Reshaping a nanobody against a plasmid stabilization system protein

The nanobody covered a largely helical surface of its target, a plasmid stabilization system protein from Yersiniaceae. Acidic side chains lay there beside a patch of leucine, methionine and histidine, with a strand also contributing. Every structure and outcome described here was computed, and none was confirmed by experiment.

Target sequence: MSRYKIAREAQDDLFDIQRYSQAHWGKAQSDKYLSELSDLFSLLATHPDMGRPVSFHKDLFRFPHQHHVAYFLTTPAGLIFIAIMHKSRSPADTLSMRLHEPEASYQVMLQD

Starting nanobody: QVQLQESGGGLVQAGGSLRLSCAASGSNFRIIFMGWYRQAPGKQRELVAAITKSGVTYYANSVKGRFTISRDNAANTVYLQMNSLKPEDTAVYYCNVNIQSYEGAPLEYWGQGTQVTVSS

Folding the sequences together gives this model.
């Protein structure tokens, strides 16, 4: 079992992706795409160095898959996926909001 | 509980091709993904290519367009087709398999390695 978690906001992203893809590509292609993303998360959790650094934060990385980019934090306990965004979207505002800049709040979540 | 059988390495001239294979065998295992690493003398081991059970592939930038990873689900076998080989591709290539155990802990298995040598 690869060690990763999907943050609540990223779970919402995946739900939105599922709804959009099912409506536009059909259930079969939507299921396949979501399965691909799930497998990708497992692969990244084992090989986090596949991700490219994002300058917003020292522990933040990204990895593209087809129409989306997955953004994740590396932690001692594994990966935390914080966003899965369409590759055409500018990520800065979304990532800034989801990272919760207050150090105390962020550090408590990352400890252990 | 999982045994890996690698084959396909050898000596080849630059511009040539080789095909590596790695068969995973055993009982009661479920492959999450398989891949190939390589290590040249004096260098760190690097991921070359990987493929997931759903068919998602990854390639290192240095091999994109020249190498193709594929798998045969029924045989639990991964292949690495290496075309347009360069002397820089000379390394020991290792098969790597990641398996979901029934007890939840991921298990990682490595092959013994196979030498690929590309002469100029």
């Amino acid at each position: 079992m690869s060690r990763y978690k999907i943050a609540r906001e990223a779970q919402d992203d995946l739900f939105d992706i599922q709804r959009y893809s099912q409506a536009h590509w059909g259930k079969a292609q939507s299921d396949k795409y979501l399965s691909e993303l799930s497998d990708l998360f497992s692969l990244l959790a084992t090989h986090p160095d596949m991700g490219r650094p994002v300058s917003f934060h020292k522990d933040l990385f990204r990895f593209p898959h087809q129409h989306h980019v997955a953004y994740f934090l590396t932690t001692p306990a594994g990966l935390i996926f914080i966003a899965i965004m369409h590759k055409s979207r500018s990520p800065a505002d979304t990532l800034s909001m989801r990272l919760h800049e207050p150090e105390a709040s962020y550090q408590v979540m990352l400890q252990d | 509980q999982v045994q890996l059988q690698e084959s396909g390495g050898g000596l080849v001239q630059a511009g040539g091709s080789l095909r590596l294979s790695c068969a995973a065998s055993g009982s009661n295992f479920r492959i999450i993904f398989m891949g190939w690493y390589r290590q040249a003398p004096g260098k760190q081991r690097e991921l070359v290519a990987a493929i997931t059970k759903s068919g998602v592939t990854y390639y290192a930038n240095s091999v994109k367009g020249r190498f193709t990873i594929s798998r045969d689900n029924a045989a639990n076998t991964v292949y690495l087709q290496m075309n347009s080989l360069k002397p820089e591709d000379t390394a020991v290539y290792y098969c790597n398999v990641n398996i979901q155990s029934y007890e939840g802990a991921p298990l990682e298995y490595w092959g013994q390695g196979t030498q690929v040598t590309v002469s100029s």

Residues are numbered sequentially along each chain, without an antibody numbering scheme. Of the nanobody's binding loops, CDR1 placed Phe33 against target Leu43, Thr46 and His47, CDR2 gathered Thr52, Lys53 and Ser54 around target Asp39, and CDR3 rested Pro106 on target Met1. Framework residues Tyr37 and Leu47 also met target His47. Each variant was made from, and compared with, the best nanobody so far, called the parent sequence.

Variant 1. When isoleucine 32 to valine, alanine 50 to leucine and lysine 53 to leucine were introduced, predicted binding declined. In the parent sequence, Ile32 grazed target Ser42, Ala50 lay against target Leu43, and Lys53 formed a salt bridge with target Asp39. Leucine may have crowded position 50, but no reliable complex emerged to show it.

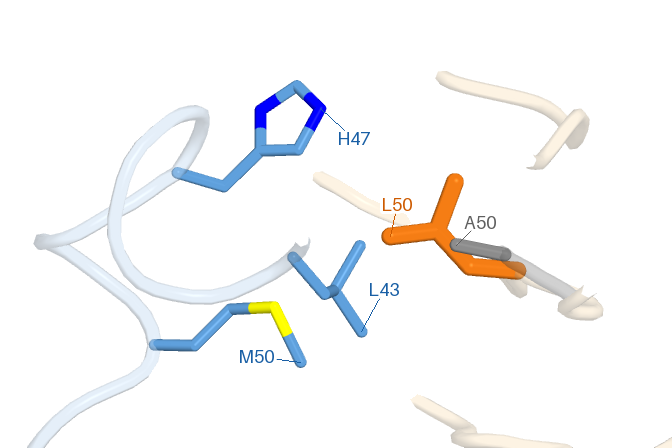
Alanine 50 to leucine near target Leu43, His47 and Met50, with the old side chain gray, the new one orange and target residues blue. The close-ups each come from a single predicted structure, whose polar contacts are dashed; only those that persist from model to model count as bonds in the text.

Variant 2. The predicted outcome for threonine 52 to arginine with proline 106 to glutamine was a large loss of binding. Thr52 had touched target Asp39, and Pro106 target Met1. Although arginine complements an acid, it may have been too long for this site; the variant's placement was uncertain.

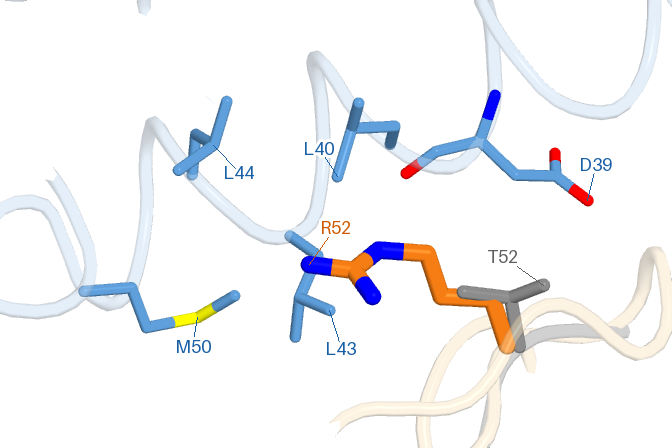
Threonine 52 to arginine, overlaid on the parent complex near target Asp39, Leu40 and Leu43.

Variant 3. In this binder, phenylalanine 33 to tryptophan, serine 54 to alanine, asparagine 98 to tyrosine and proline 106 to aspartate sharply reduced predicted binding. Ser54 had hydrogen bonded to target Asp39 through both backbone and side chain, and alanine lacks its hydroxyl. Larger rings at 33 and 98, both near target Thr46, may also have interfered, though the new contacts were unresolved.

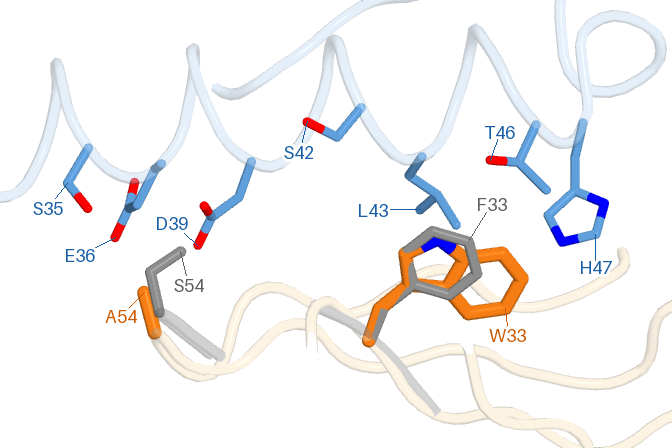
Phenylalanine 33 to tryptophan and serine 54 to alanine, overlaid on the parent complex near target Asp39, Leu43 and His47.

Variant 4. With phenylalanine 33 to asparagine, lysine 53 to serine and glutamine 100 to arginine, modelled affinity stayed about level, and the parent sequence was kept. Asn33 retained target Leu43 but lost Thr46 and His47. Ser53 replaced the salt bridge to target Asp39 with a hydrogen bond, while position 100 made no lasting contact either way. Neither the ring nor the lysine appeared indispensable in this combination.

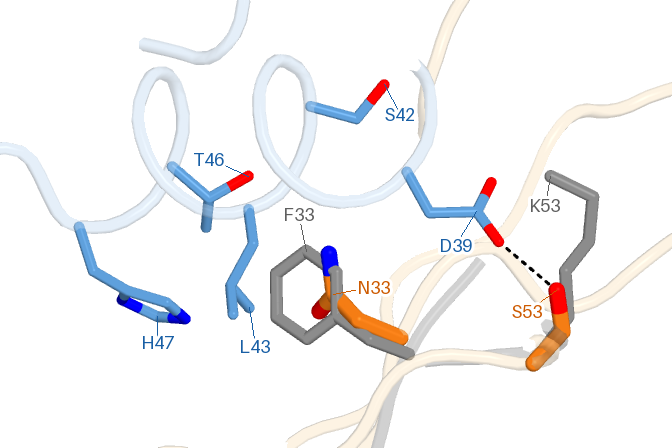
Phenylalanine 33 to asparagine and lysine 53 to serine, with target Asp39, Leu43, Thr46 and His47.

Variant 5. According to the prediction, lysine 53 to arginine, serine 54 to asparagine and proline 106 to isoleucine decreased binding. Arginine preserved the positive charge beside target Asp39, but asparagine may have fitted that acid less neatly than serine had. Without a dependable structure, this could not be separated from the loss of Pro106.

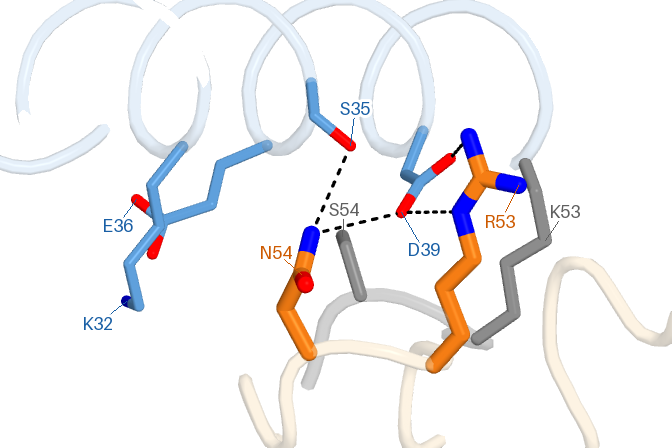
Serine 54 to asparagine and lysine 53 to arginine, with target Glu36 and Asp39.

Variant 6. When phenylalanine 33 to leucine, alanine 50 to glutamine and glycine 104 to leucine entered the parent sequence, computed binding fell steeply. Phe33 and Ala50 had both leaned on target Leu43, whereas Gly104 had no regular partner. Glutamine was perhaps too bulky for alanine's niche, although the nanobody could not be placed with confidence.

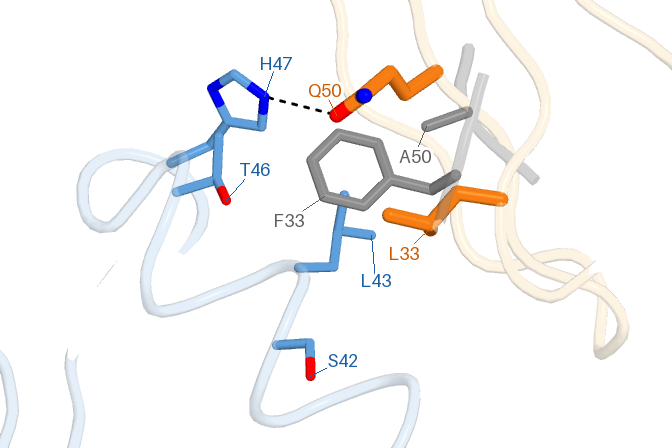
Phenylalanine 33 to leucine and alanine 50 to glutamine, with target Leu43, Thr46 and His47.

Variant 7. For phenylalanine 33 to glutamine, tyrosine 58 to valine and glutamine 100 to tyrosine, the predicted binding outcome was a loss. Gln33 kept only target Leu43. Val58 held tyrosine's partners, target Met50 and Phe63, and added Leu43, while Tyr100 reached target Leu110 and Gln111. However, Ala50 left target Leu43 and Val56 left target His65, suggesting that the new contacts did not repay a disturbed central fit.

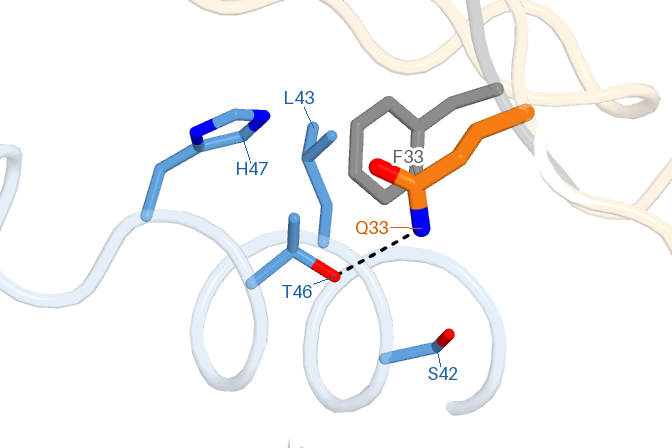
Phenylalanine 33 to glutamine, with target Leu43, Thr46 and His47.

Variant 8. Within CDR2, threonine 52 to lysine, serine 54 to arginine and valine 56 to isoleucine greatly reduced expected binding. The original residues had nestled against target Glu36, Asp39 and His65. No convincing arrangement was found for their replacements, but long basic side chains plausibly disrupted the close approach that short hydroxyl residues had allowed.

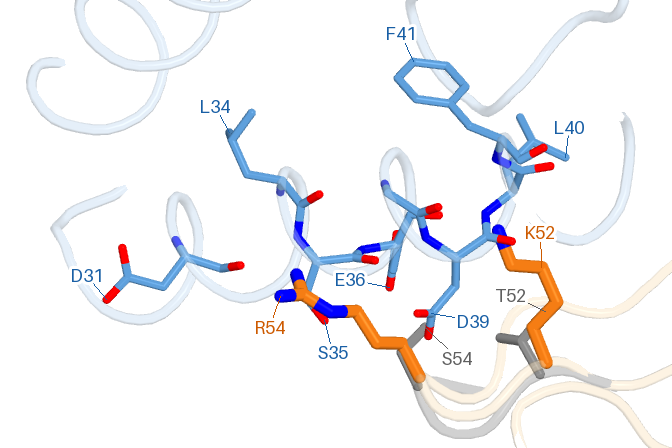
Threonine 52 to lysine and serine 54 to arginine, overlaid on the parent complex near target Glu36 and Asp39.

Variant 9. With phenylalanine 33 to asparagine and alanine 105 to glutamate, predicted affinity rose above that of the parent sequence. Asn33 kept only target Leu43, and Glu105 brushed target Met1 where alanine had made no stable contact. These contacts did not explain the gain, and neither swap was tested alone. Both were carried into the new parent sequence.

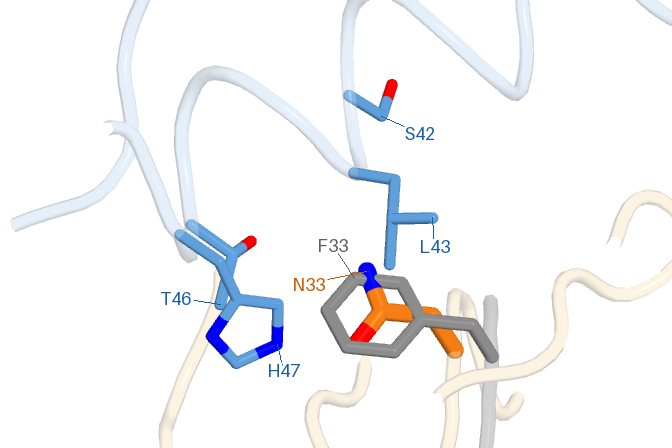
Phenylalanine 33 to asparagine, with target Ser42, Leu43, Thr46 and His47.

Variant 10. As modelled, valine 56 to isoleucine with proline 106 to arginine decreased binding. Ile56 touched target Glu36 and His65, as valine had. Pro106 had no lasting contact in this parent sequence, whereas Arg106 met target Met1, hydrogen bonded to the backbone of target Gln111 and formed a salt bridge with target Asp112. These attractive contacts left the decline unexplained.

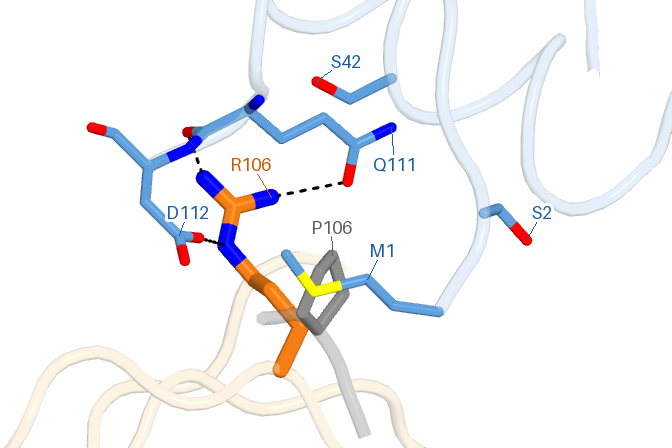
Proline 106 to arginine, with target Met1, Gln111 and Asp112.

Variant 11. When serine 54 to methionine, tyrosine 58 to phenylalanine, asparagine 98 to isoleucine and glutamate 105 to lysine were introduced, predicted binding declined sharply. Met54 kept the backbone hydrogen bond to target Asp39 but lost the side-chain bond, a plausible cost even though Thr52 gained a bond to that acid. Phe58 preserved tyrosine's packing, Ile98 settled against target Thr46, and Lys105 lost the faint contact with target Met1.

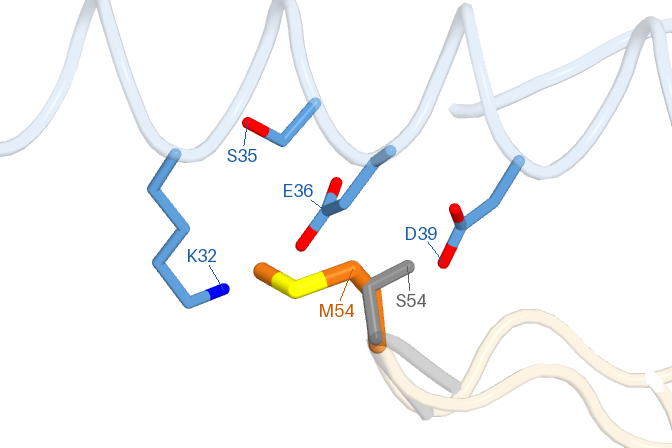
Serine 54 to methionine, with target Ser35, Glu36 and Asp39.

Variant 12. The computed binding outcome for alanine 50 to isoleucine, threonine 52 to tyrosine and serine 54 to histidine was a heavy loss. Each swap enlarged a small CDR2 residue lying against target Asp39 or Leu43. Crowding against the helix was a reasonable inference, though the new geometry remained uncertain.

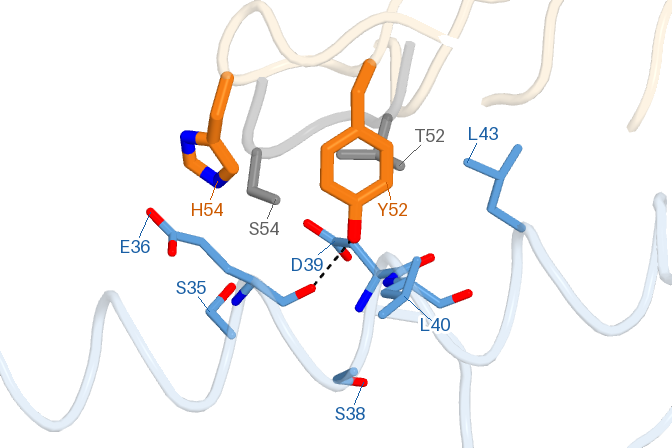
Threonine 52 to tyrosine and serine 54 to histidine, with target Glu36, Asp39 and Leu43.

Variant 13. In this binder, alanine 50 to valine, tyrosine 58 to aspartate, asparagine 98 to serine and glutamate 105 to glutamine greatly weakened predicted binding. Tyr58 had covered target Met50 and Phe63, a nonpolar surface where burying aspartate would be costly. Valine also added bulk near target Leu43. Either could have contributed, but no trustworthy complex was obtained.

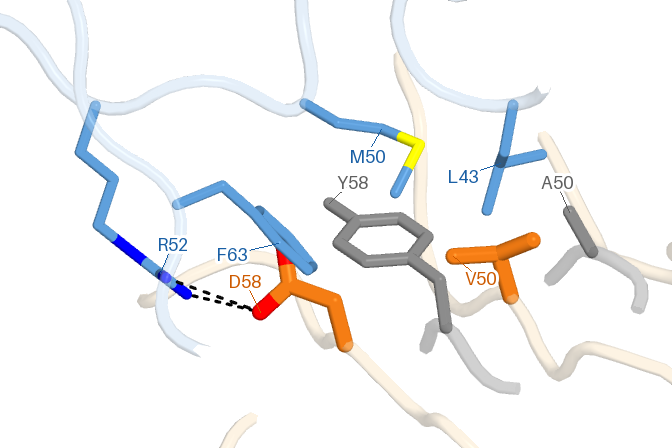
Tyrosine 58 to aspartate and alanine 50 to valine, with target Leu43, Met50 and Phe63.

Variant 14. With methionine 34 to serine, threonine 52 to serine, valine 56 to isoleucine and proline 106 to arginine, expected affinity rose, and all four swaps joined the parent sequence. Ser52 kept threonine's partners, Ile56 added target Leu40, Ser34 now skimmed target Leu43 and His47, and Arg106 only grazed target Ser42. Asn33 gained hydrogen bonds to target Thr46 and His47, while Leu47 shifted from target His47 to Asp49. Because the swaps at 56 and 106 had lost ground by themselves in variant 10, one or both serines apparently made the difference, perhaps by letting the loops settle closer.

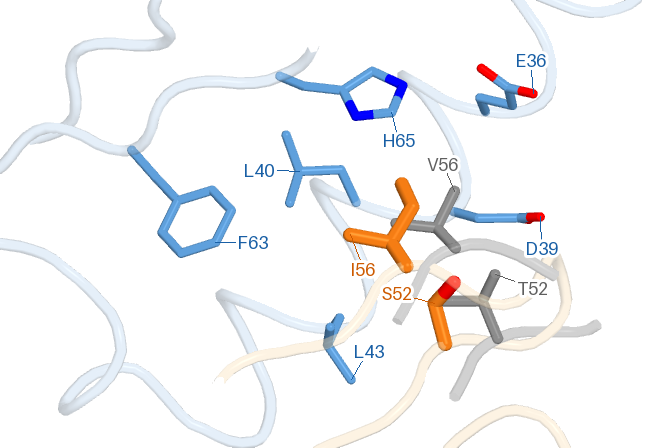
Valine 56 to isoleucine and threonine 52 to serine, with target Asp39, Leu40, Leu43 and His65.

Variant 15. According to the prediction, threonine 57 to isoleucine, tyrosine 102 to serine and glutamate 108 to threonine increased binding, and all were retained. Position 57 still brushed target Phe63, position 102 remained without a regular partner, and Thr108 lightly touched target Ser2 as well as Thr46. The benefit may have been indirect: Ser52 gained a hydrogen bond to target Asp39, Ile56 exchanged target Glu36 for Leu43, and Arg106 reached target Gln111, although Tyr58 lost target Phe63.

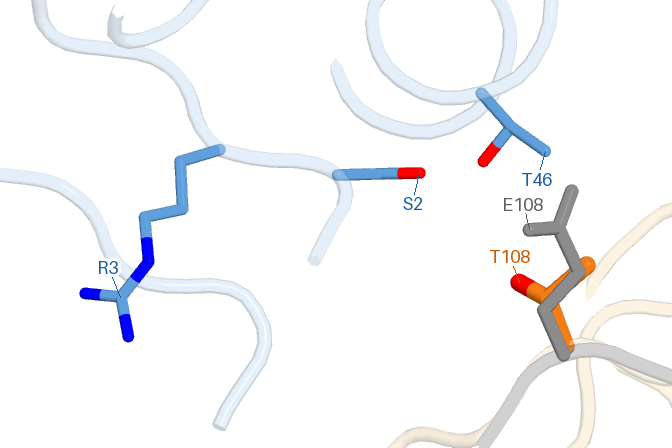
Glutamate 108 to threonine, with target Ser2, Arg3 and Thr46.

Variant 16. When serine 54 to lysine, tyrosine 58 to valine and asparagine 98 to glutamine were introduced, modelled binding dropped steeply. The swaps removed a hydroxyl bonded to target Asp39 and a ring resting on target Met50, either probably more important than Asn98's glancing contacts. The replacements could not be located reliably.

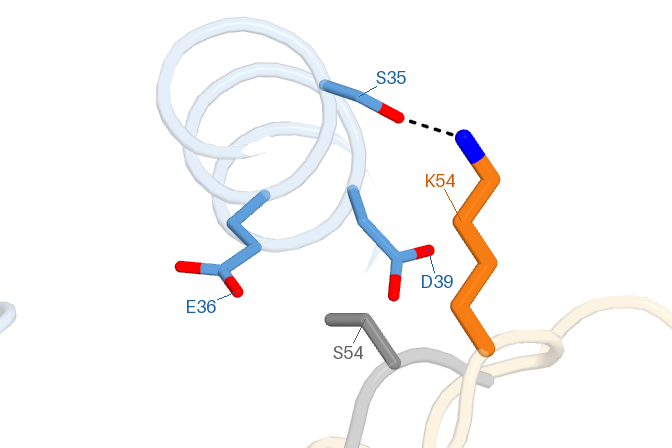
Serine 54 to lysine, with target Ser35, Glu36 and Asp39.

Variant 17. The predicted outcome for serine 52 to lysine, lysine 53 to glutamate and asparagine 96 to leucine was a large loss of binding. Ser52 had hydrogen bonded to target Asp39, Lys53 had lain against it, and Asn96 had touched target His47. Crowding at 52 and charge repulsion at 53 were plausible causes, with no firm structure to decide between them.

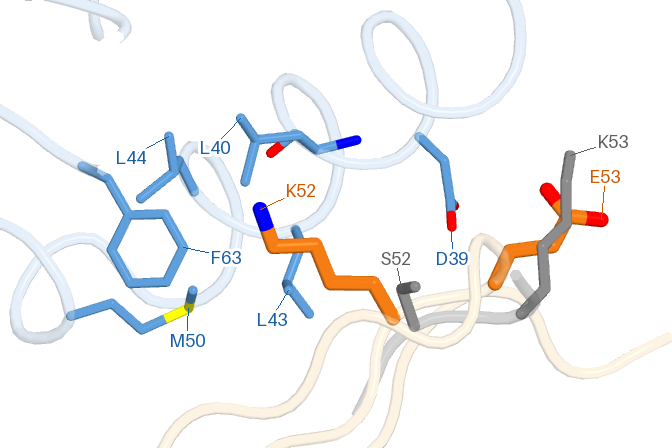
Serine 52 to lysine and lysine 53 to glutamate, overlaid on the parent complex near target Asp39 and Leu43.

The best design was variant 15, which also carried the swaps of variants 9 and 14. Its interface was modelled with confidence, and its predicted binding was far better than that of the starting nanobody.

Final nanobody: QVQLQESGGGLVQAGGSLRLSCAASGSNFRIINSGWYRQAPGKQRELVAAISKSGIIYYANSVKGRFTISRDNAANTVYLQMNSLKPEDTAVYYCNVNIQSSEGERLTYWGQGTQVTVSS

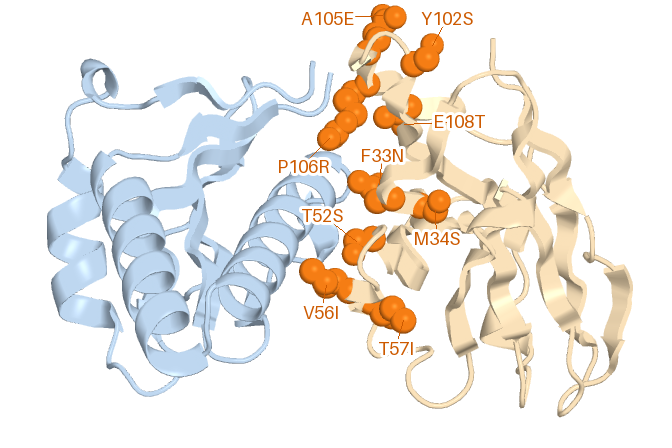
The whole final complex, with the target pale blue, the binder pale orange and side chains that differ from the start as orange spheres.

The predictions favored small hydroxyl residues around target Asp39, with serine at binder position 54 and serine or threonine at 52. Around target Leu43, Thr46 and His47, they favored a hydrogen-bonding Asn33 and a small Ala50, supported by Tyr37, which was never varied, and Asn96. Nonpolar packing came from Ile56 on target Leu40, Leu43 and His65, and from Leu47 and Tyr58 on target Met50. Arg106 paired with target Asp112, although it and Ile56 were accepted only alongside Ser34 and Ser52.

The predictions disfavored every variant that enlarged binder position 50 or 52, or replaced Ser54 or Tyr58, though those swaps always came with others. Long basic residues at 52 and 54 fared especially poorly despite the nearby acids, suggesting that this surface preferred a close fit and short hydrogen-bonding side chains to added positive charge.